# Side-chain swaps in a minibinder against an anti-sigma factor antagonist

The target is an anti-sigma factor antagonist from Bacillota.

Target sequence: MENKIEIIDEKEVVISPVGNIDFSNSQVLKKELLRFLEKGYQKFIIDFSEVESIDSSGLGKILLFHKRIKEKKGKLIIKNVKSNYIKNMFELIHLNKVIEIETELN

Starting binder sequence: MPRRSSRRERDRRLLRRYRALIDFFRDVRDFVRARGYAEEWRDLLAFVKRVMEKMPSEGLSPRVRRARRKATRVLDELLEDIDEMIARRRRQ

Predicted structure:
Amino acid sequence: MENKIEIIDEKEVVISPVGNIDFSNSQVLKKELLRFLEKGYQKFIIDFSEVESIDSSGLGKILLFHKRIKEKKGKLIIKNVKSNYIKNMFELIHLNKVIEIETELN
Amino acid sequence: MPRRSSRRERDRRLLRRYRALIDFFRDVRDFVRARGYAEEWRDLLAFVKRVMEKMPSEGLSPRVRRARRKATRVLDELLEDIDEMIARRRRQ
Repeated sequence: MENKIEIIDEKEVVISPVGNIDFSNSQVLKKELLRFLEKGYQKFIIDFSEVESIDSSGLGKILLFHKRIKEKKGKLIIKNVKSNYIKNMFELIHLNKVIEIETELN
Repeated sequence: MPRRSSRRERDRRLLRRYRALIDFFRDVRDFVRARGYAEEWRDLLAFVKRVMEKMPSEGLSPRVRRARRKATRVLDELLEDIDEMIARRRRQ
């Protein structure tokens, strides 16, 4: 699975996964995020607008990336969570207090 | 009466949330045992524990308090399992 990638400038990238972030496609997401980090990008936005679900494997890889980007003094933002399943999970574990999550008020 | 209905509804919501939290912790345990990422999960789960410890107890029904204690115990057991997995990995 290939994620949509939008380069904003030399330091900022938006990566937009689609569908379910499961074991195999989260490996691809992890590799893409780490590749941009190695190239010196410092601000990362993961756009969840087309993400329907995420499991413990997908979330674990996002937690790994968050740790790596903090070590490099970068920033990770999750945007546009639409799925009620994901909203409920992120709220349940207070993920917004660990990783910045931009949500739209409804 | 609105007050009585509102209190029962709040209790049901809290009980559902603690049940969901327990299910989430057990799912994470099973995933970490099978696939790893213990260190990555440990940091988030330790933070969740700190948040749960700071939640106020005032006005909670006995049933909600028991559910919170169970969720806390399940989380503590998960963190112990994760810490053991990390320690074993470092010895190798």

All structures and effects described here come from computation, and none from experiment.

## Positions along the binder's helices

For this binder, p.Arg35Ala is predicted to be binding-neutral. Arg35, in helix 1, lies against target Phe23, whereas alanine makes no lasting contact, so that packing seems dispensable. The template, meaning the best design so far, remains the starting sequence.

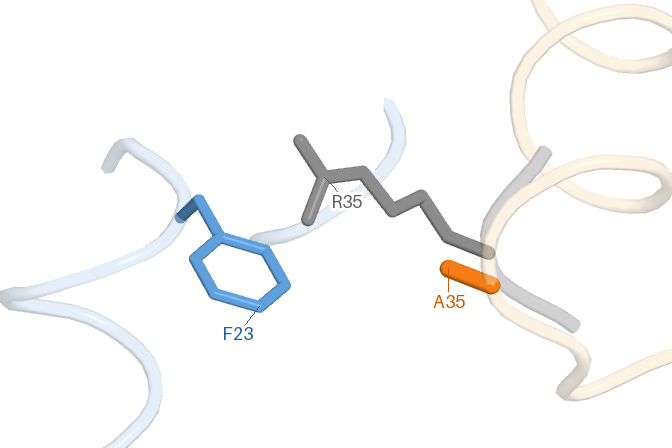
The p.Arg35Ala swap beside target Phe23, with the old side chain gray, the new one orange and target residues blue. Here and below, any dashes link polar atoms that lie close in one sampled model; the description keeps to bonds found in a majority of the models.

The p.Val51Ala mutant is expected to bind about as well as the template. Alanine still reaches target His94 from helix 2, which may explain the tolerance. Elsewhere, binder Phe24 gains target Leu59 and binder Ala20 loses target Leu92. The swap is not kept.

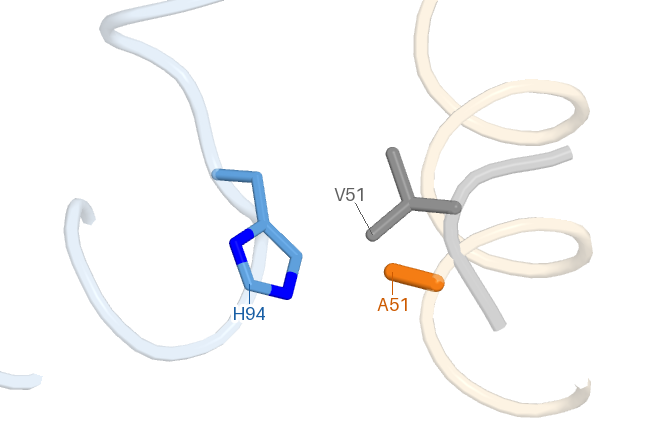
The p.Val51Ala swap beside target His94.

Predicted affinity for the p.Glu53Gly variant stays about the same. Neither residue at this helix 2 position steadily touches the target, and the template keeps its glutamate.

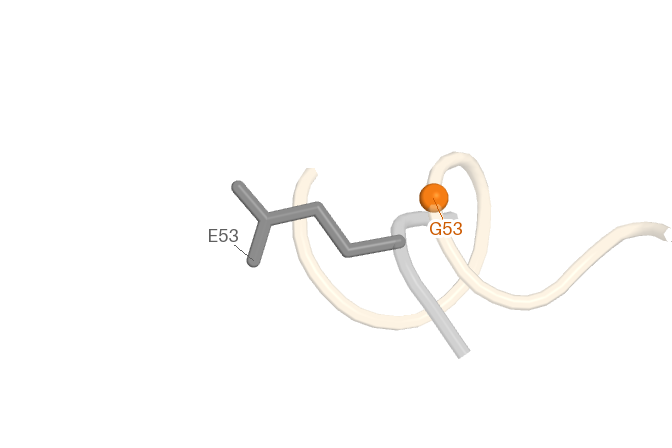
The p.Glu53Gly swap, with no target residue near enough to draw.

## Around target Ser56, Lys61 and Leu92

Carrying p.Asp27Glu/p.Tyr37Phe, the binder is predicted to be far weaker than the template. Asp27 in helix 1 hydrogen-bonds to target Ser56, which the longer glutamate only grazes. Tyr37, in the loop between the helices, rests on target Gly60, Lys61 and Leu64; phenylalanine, lacking the hydroxyl, retains only Leu64. Either loss could be responsible, and both swaps are dropped.

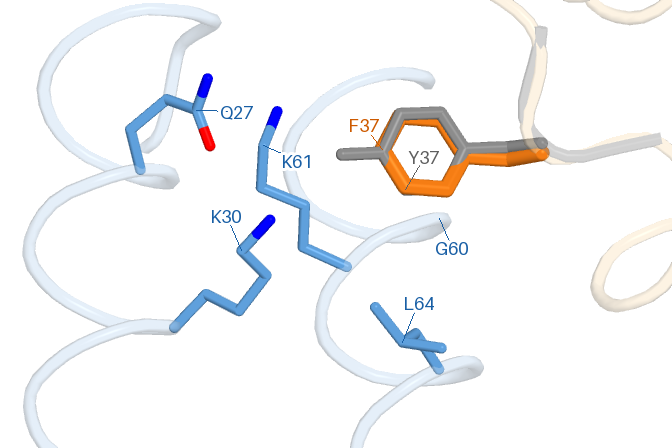
The p.Tyr37Phe swap with target Gln27, Lys30, Gly60, Lys61 and Leu64.

In the model, p.Ala20Met neither helps nor hinders binding appreciably. Both residues meet target Leu92 from helix 1, and the longer side chain finds no new partner. Alanine stays.

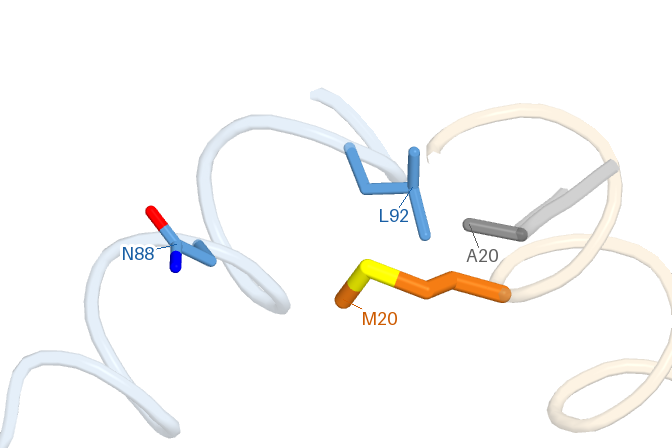
The p.Ala20Met swap near target Asn88 and Leu92.

The p.Arg35Glu/p.Val48Ile mutant is expected to bind more avidly than the template. Glu35 keeps the packing on target Phe23, and adds a hydrogen bond to target Ser57 and a salt bridge to target Lys61, whose positive charge suits a carboxylate. In helix 2, Ile48 meets target Ile93 as valine did, with a little more nonpolar bulk. Binder Phe24 also trades target Met89 for Leu59. Neither swap can be credited alone, and the double mutant becomes the template.

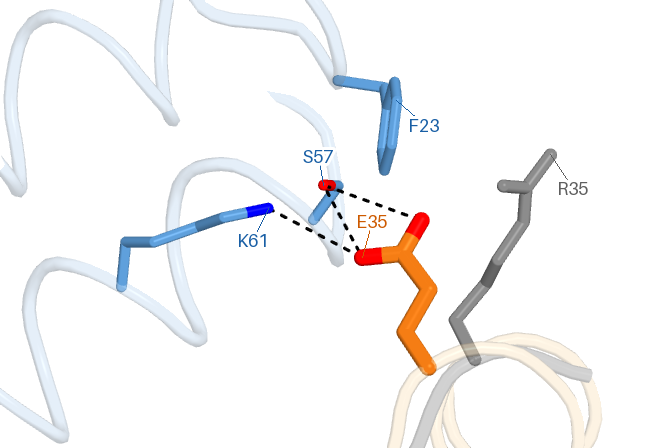
The p.Arg35Glu swap with target Phe23, Ser57 and Lys61.

Predicted affinity for the p.Leu21Asn variant falls steeply. Asparagine still touches target Leu92 from helix 1, but a polar amide is probably a poor partner for that hydrocarbon side chain. Binder Phe47 also loses target His94. Leucine is retained.

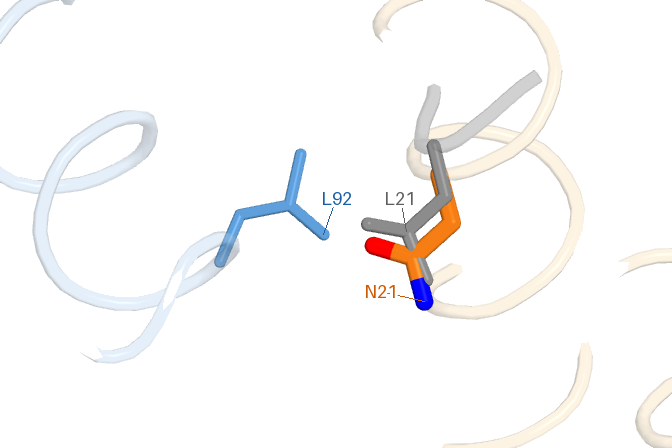
The p.Leu21Asn swap against target Leu92.

## The binder's loop and its flanks

With p.Glu35Asp/p.Asp43Glu, the modelled binder is about as strong as the template. Asp35 preserves the glutamate's contacts with target Phe23, Ser57 and Lys61. Glu43 in helix 2 forms a salt bridge to target Lys67 where aspartate had no steady partner, and binder Tyr37 picks up target Gly60. These additions bring no clear benefit, so the template stands.

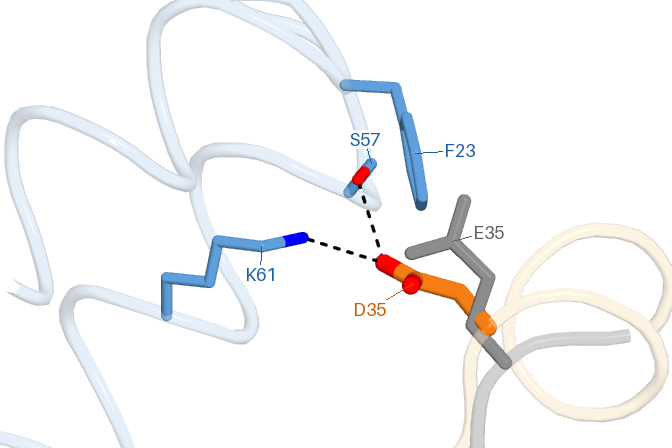
The p.Glu35Asp swap with target Phe23, Ser57 and Lys61.

For this binder, p.Tyr37Glu/p.Glu40Trp is predicted to hinder binding severely. In the template, Tyr37 hydrogen-bonds to target Lys30 and covers target Lys61 and Leu64, while Glu40 in helix 2 lies along target Leu63 and Leu64. The mutant cannot be placed reliably on the target, so its contacts are unknown. Losing the tyrosine ring or fitting in a bulky tryptophan could each be costly, and the pair is discarded.

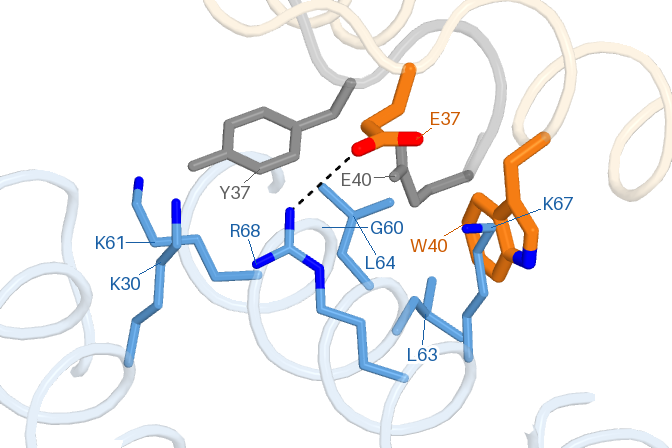
The p.Tyr37Glu/p.Glu40Trp swaps among target Lys30, Lys61, Leu63, Leu64 and Lys67.

## Facing target Leu92 and Ile93

The p.Ala20Ser/p.Ile48Leu mutant should, by prediction, bind much as the template does. Ser20 still meets target Leu92, and Leu48 still meets target Ile93, consistent with both being conservative swaps. Binder Phe24, Leu44 and Phe47 lose target Leu59, Leu95 and His94 respectively, at no evident cost. Neither swap is adopted.

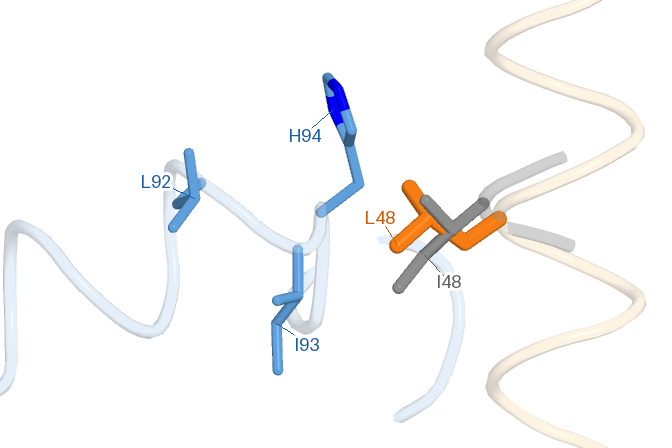
The p.Ile48Leu swap with target Leu92, Ile93 and His94.

Predicted affinity for the p.Leu21Phe variant goes down. The ring touches target Leu92 just as leucine does, so the contacts alone do not explain the drop. A flat, rigid side chain may fit less well despite being nonpolar, and the swap is set aside.

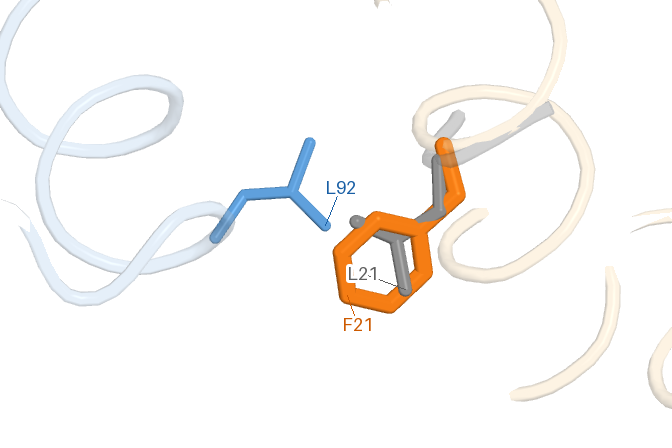
The p.Leu21Phe swap against target Leu92.

Carrying p.Leu21Val, the binder is expected to be much weaker than the template. Valine also touches target Leu92, but binder Ala20 loses that residue and binder Leu44 loses target Leu95. Valine is shorter and less favorable in a helix. Together with asparagine and phenylalanine, it suggests that position 21 needs leucine's size and shape as well as its hydrophobicity. Leucine stays.

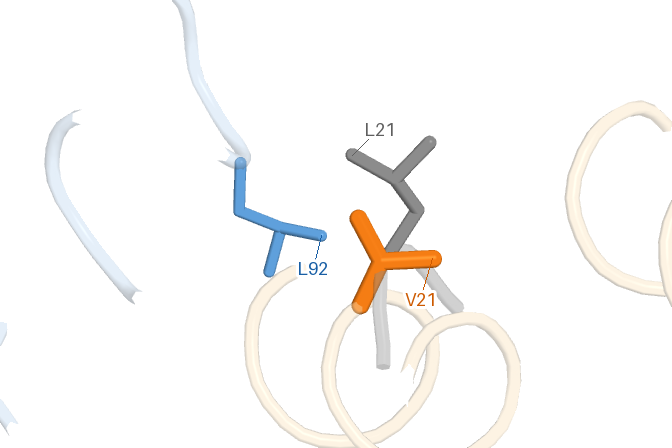
The p.Leu21Val swap against target Leu92.

In the model, p.Phe24Leu/p.Glu40Gln strongly hinders binding. Phe24 in helix 1 spans target Leu59 and Ile93; leucine keeps Ile93 but exchanges Leu59 for the polar Ser56. Gln40 only brushes target Leu63, Leu64 and Lys67, where glutamate packed on the leucines. Binder Glu35 also loses its bonds to target Ser57 and Lys61, and binder Ala20 leaves target Leu92. Such scattered losses suggest that the whole binder sits differently, though either swap could be the cause. Both are dropped.

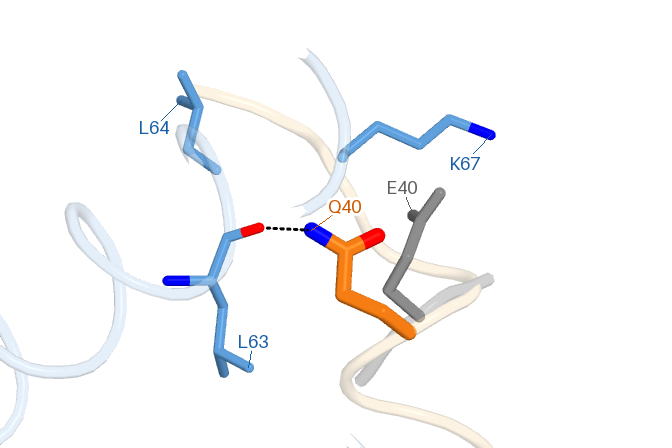
The p.Glu40Gln swap near target Leu63, Leu64 and Lys67, with the old binder laid onto the new pose.

## The helices and target residues 91 to 98

The p.Phe47Val mutant is expected to bind more avidly than the template. Phe47 in helix 2 contacts target His94, Lys97 and Val98. Valine gives up His94 but keeps the others, and binder Val51 now reaches target Lys97. The smaller side chain may let the helix settle more comfortably against this stretch. This swap stands alone, so the gain belongs to it, and the mutant becomes the template.

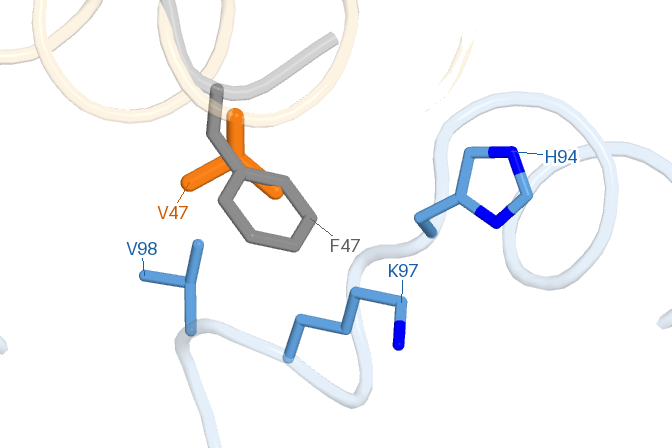
The p.Phe47Val swap with target His94, Lys97 and Val98.

Predicted affinity for the p.Glu9Gln variant is essentially unchanged. This helix 1 position has no steady target partner with or without its charge, and the swap is not kept.

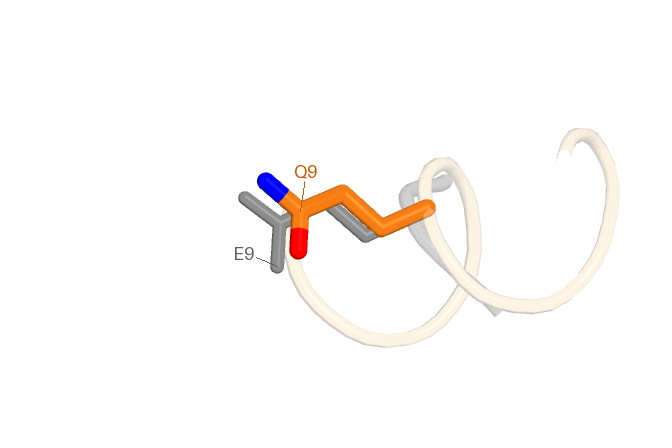
The p.Glu9Gln swap, with no target residue within drawing range.

With p.Phe24Asp/p.Val51Gln, the binder is predicted to be far weaker than the template. Phe24 had covered target Leu59 and Ile93, and Val51 had rested on target His94 and Lys97; the mutant yields no dependable pose. A charge facing the hydrophobic pair is a plausible cause, although the glutamine may contribute. The template is unchanged.

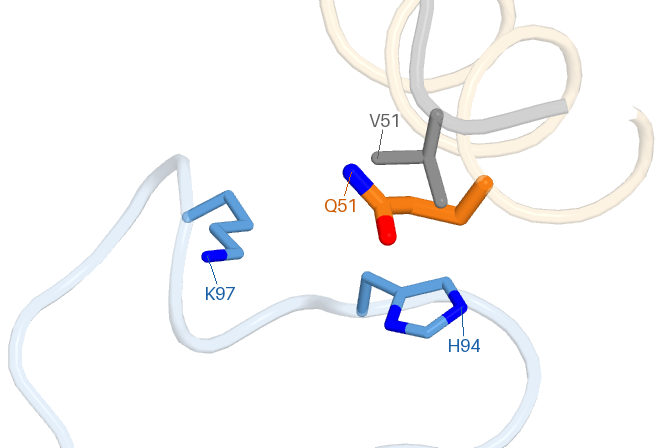
The p.Val51Gln swap near target His94 and Lys97.

For this binder, p.Phe24Ile/p.Ile48Tyr is computed to hinder binding greatly. Ile24 keeps target Ile93 but trades Leu59 for Leu92, while Tyr48 extends from target Ile93 to His94. Binder Tyr37 and Leu44 gain target Gly60 and Val98 respectively, so added contacts are no guarantee of a better fit. Isoleucine may underfill the space left by the ring, or tyrosine may crowd its site. Neither is carried forward.

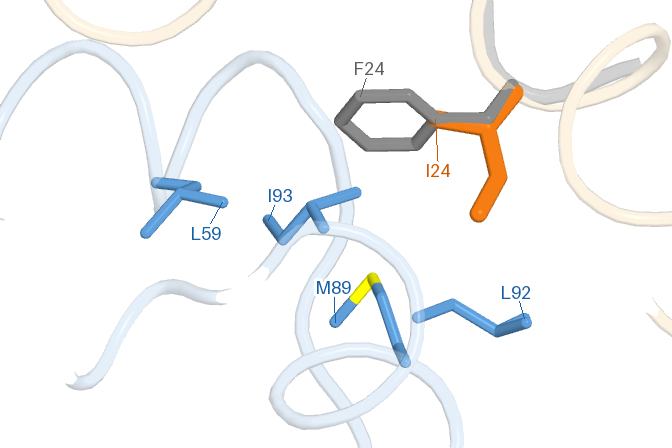
The p.Phe24Ile swap with target Leu59, Met89, Leu92 and Ile93.

## Polar contacts along helix 1

The p.Arg17Leu/p.Asp27Tyr mutant is expected to bind far less avidly than the template. Arg17 forms a salt bridge with target Glu91 and leans on target Leu92, while Asp27 hydrogen-bonds to target Ser56. Leucine cannot form that bridge, and tyrosine is much bulkier than aspartate. The model finds no trustworthy placement for the mutant, the two effects cannot be separated, and both swaps are discarded.

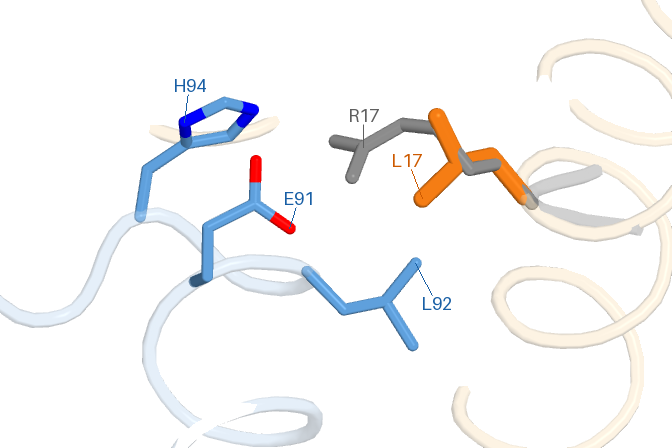
The p.Arg17Leu swap near target Glu91, Leu92 and His94, with the variant laid onto the earlier design's pose.

Predicted affinity for the p.Glu35Gln variant stays about level. Glutamine keeps target Phe23 but loses the contact and hydrogen bond with target Ser57 and the salt bridge with target Lys61, while binder Tyr37 gains target Gly60. Those polar bonds therefore seem nonessential, which cautions against crediting them with the earlier gain from p.Arg35Glu/p.Val48Ile. Glutamate stays.

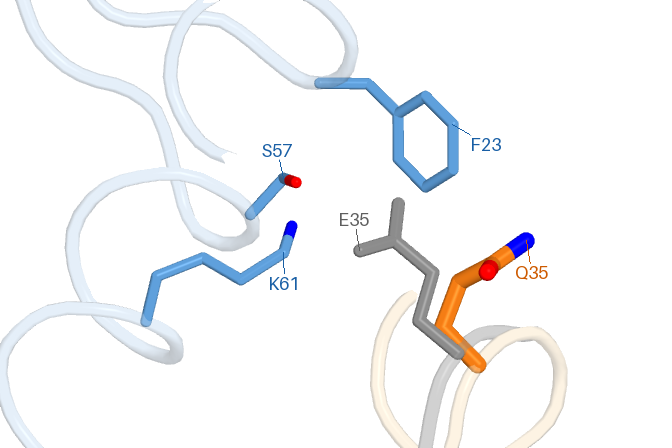
The p.Glu35Gln swap with target Phe23, Ser57 and Lys61.

## What the target asks of a binder

The best design carries p.Arg35Glu/p.Phe47Val/p.Val48Ile and is predicted to bind better than the starting binder, with a confidently modelled interface.

Final binder sequence: MPRRSSRRERDRRLLRRYRALIDFFRDVRDFVRAEGYAEEWRDLLAVIKRVMEKMPSEGLSPRVRRARRKATRVLDELLEDIDEMIARRRRQ

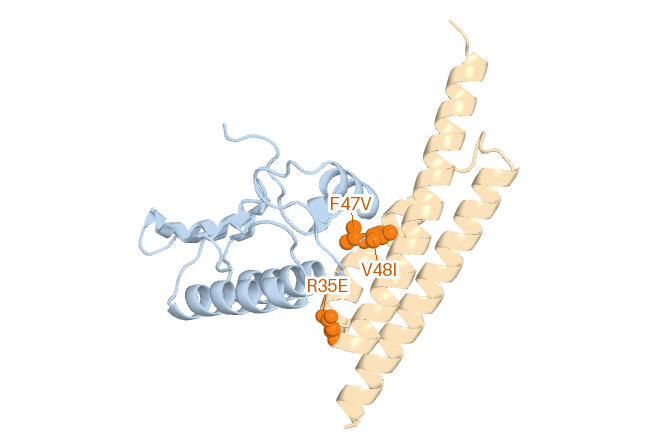
The whole final complex, with the target pale blue, the binder pale orange and the side chains that differ from the start as orange spheres.

The predictions favor well-fitted nonpolar side chains over the target's hydrophobic surface. The clearest case is binder Leu21 against target Leu92, where polar, shorter and aromatic replacements all fare worse. Binder Phe24 over target Leu59 and Ile93 also appears important, though it is only ever changed alongside another residue. On helix 2, the models favor valine over phenylalanine at 47, facing target Lys97 and Val98, and a medium aliphatic residue at 48, facing target Ile93. Binder Phe31, Trp41 and Leu44 add packing but are untested.

Among the binder's polar residues, the predictions favor keeping Arg17 for target Glu91, Asp27 for target Ser56, Tyr37 for target Lys30, Lys61 and Leu64, and Glu40 for target Leu63 and Leu64, all on the evidence of paired swaps. Binder position 35 accepts glutamate, aspartate or glutamine, and positions 9, 20, 43 and 53 tolerate the swaps tried, as does 51 with alanine. The changes to avoid, on these predictions, are replacing Leu21, removing the rings at 24 and 37, and putting bulky aromatics at 27, 40 or 48.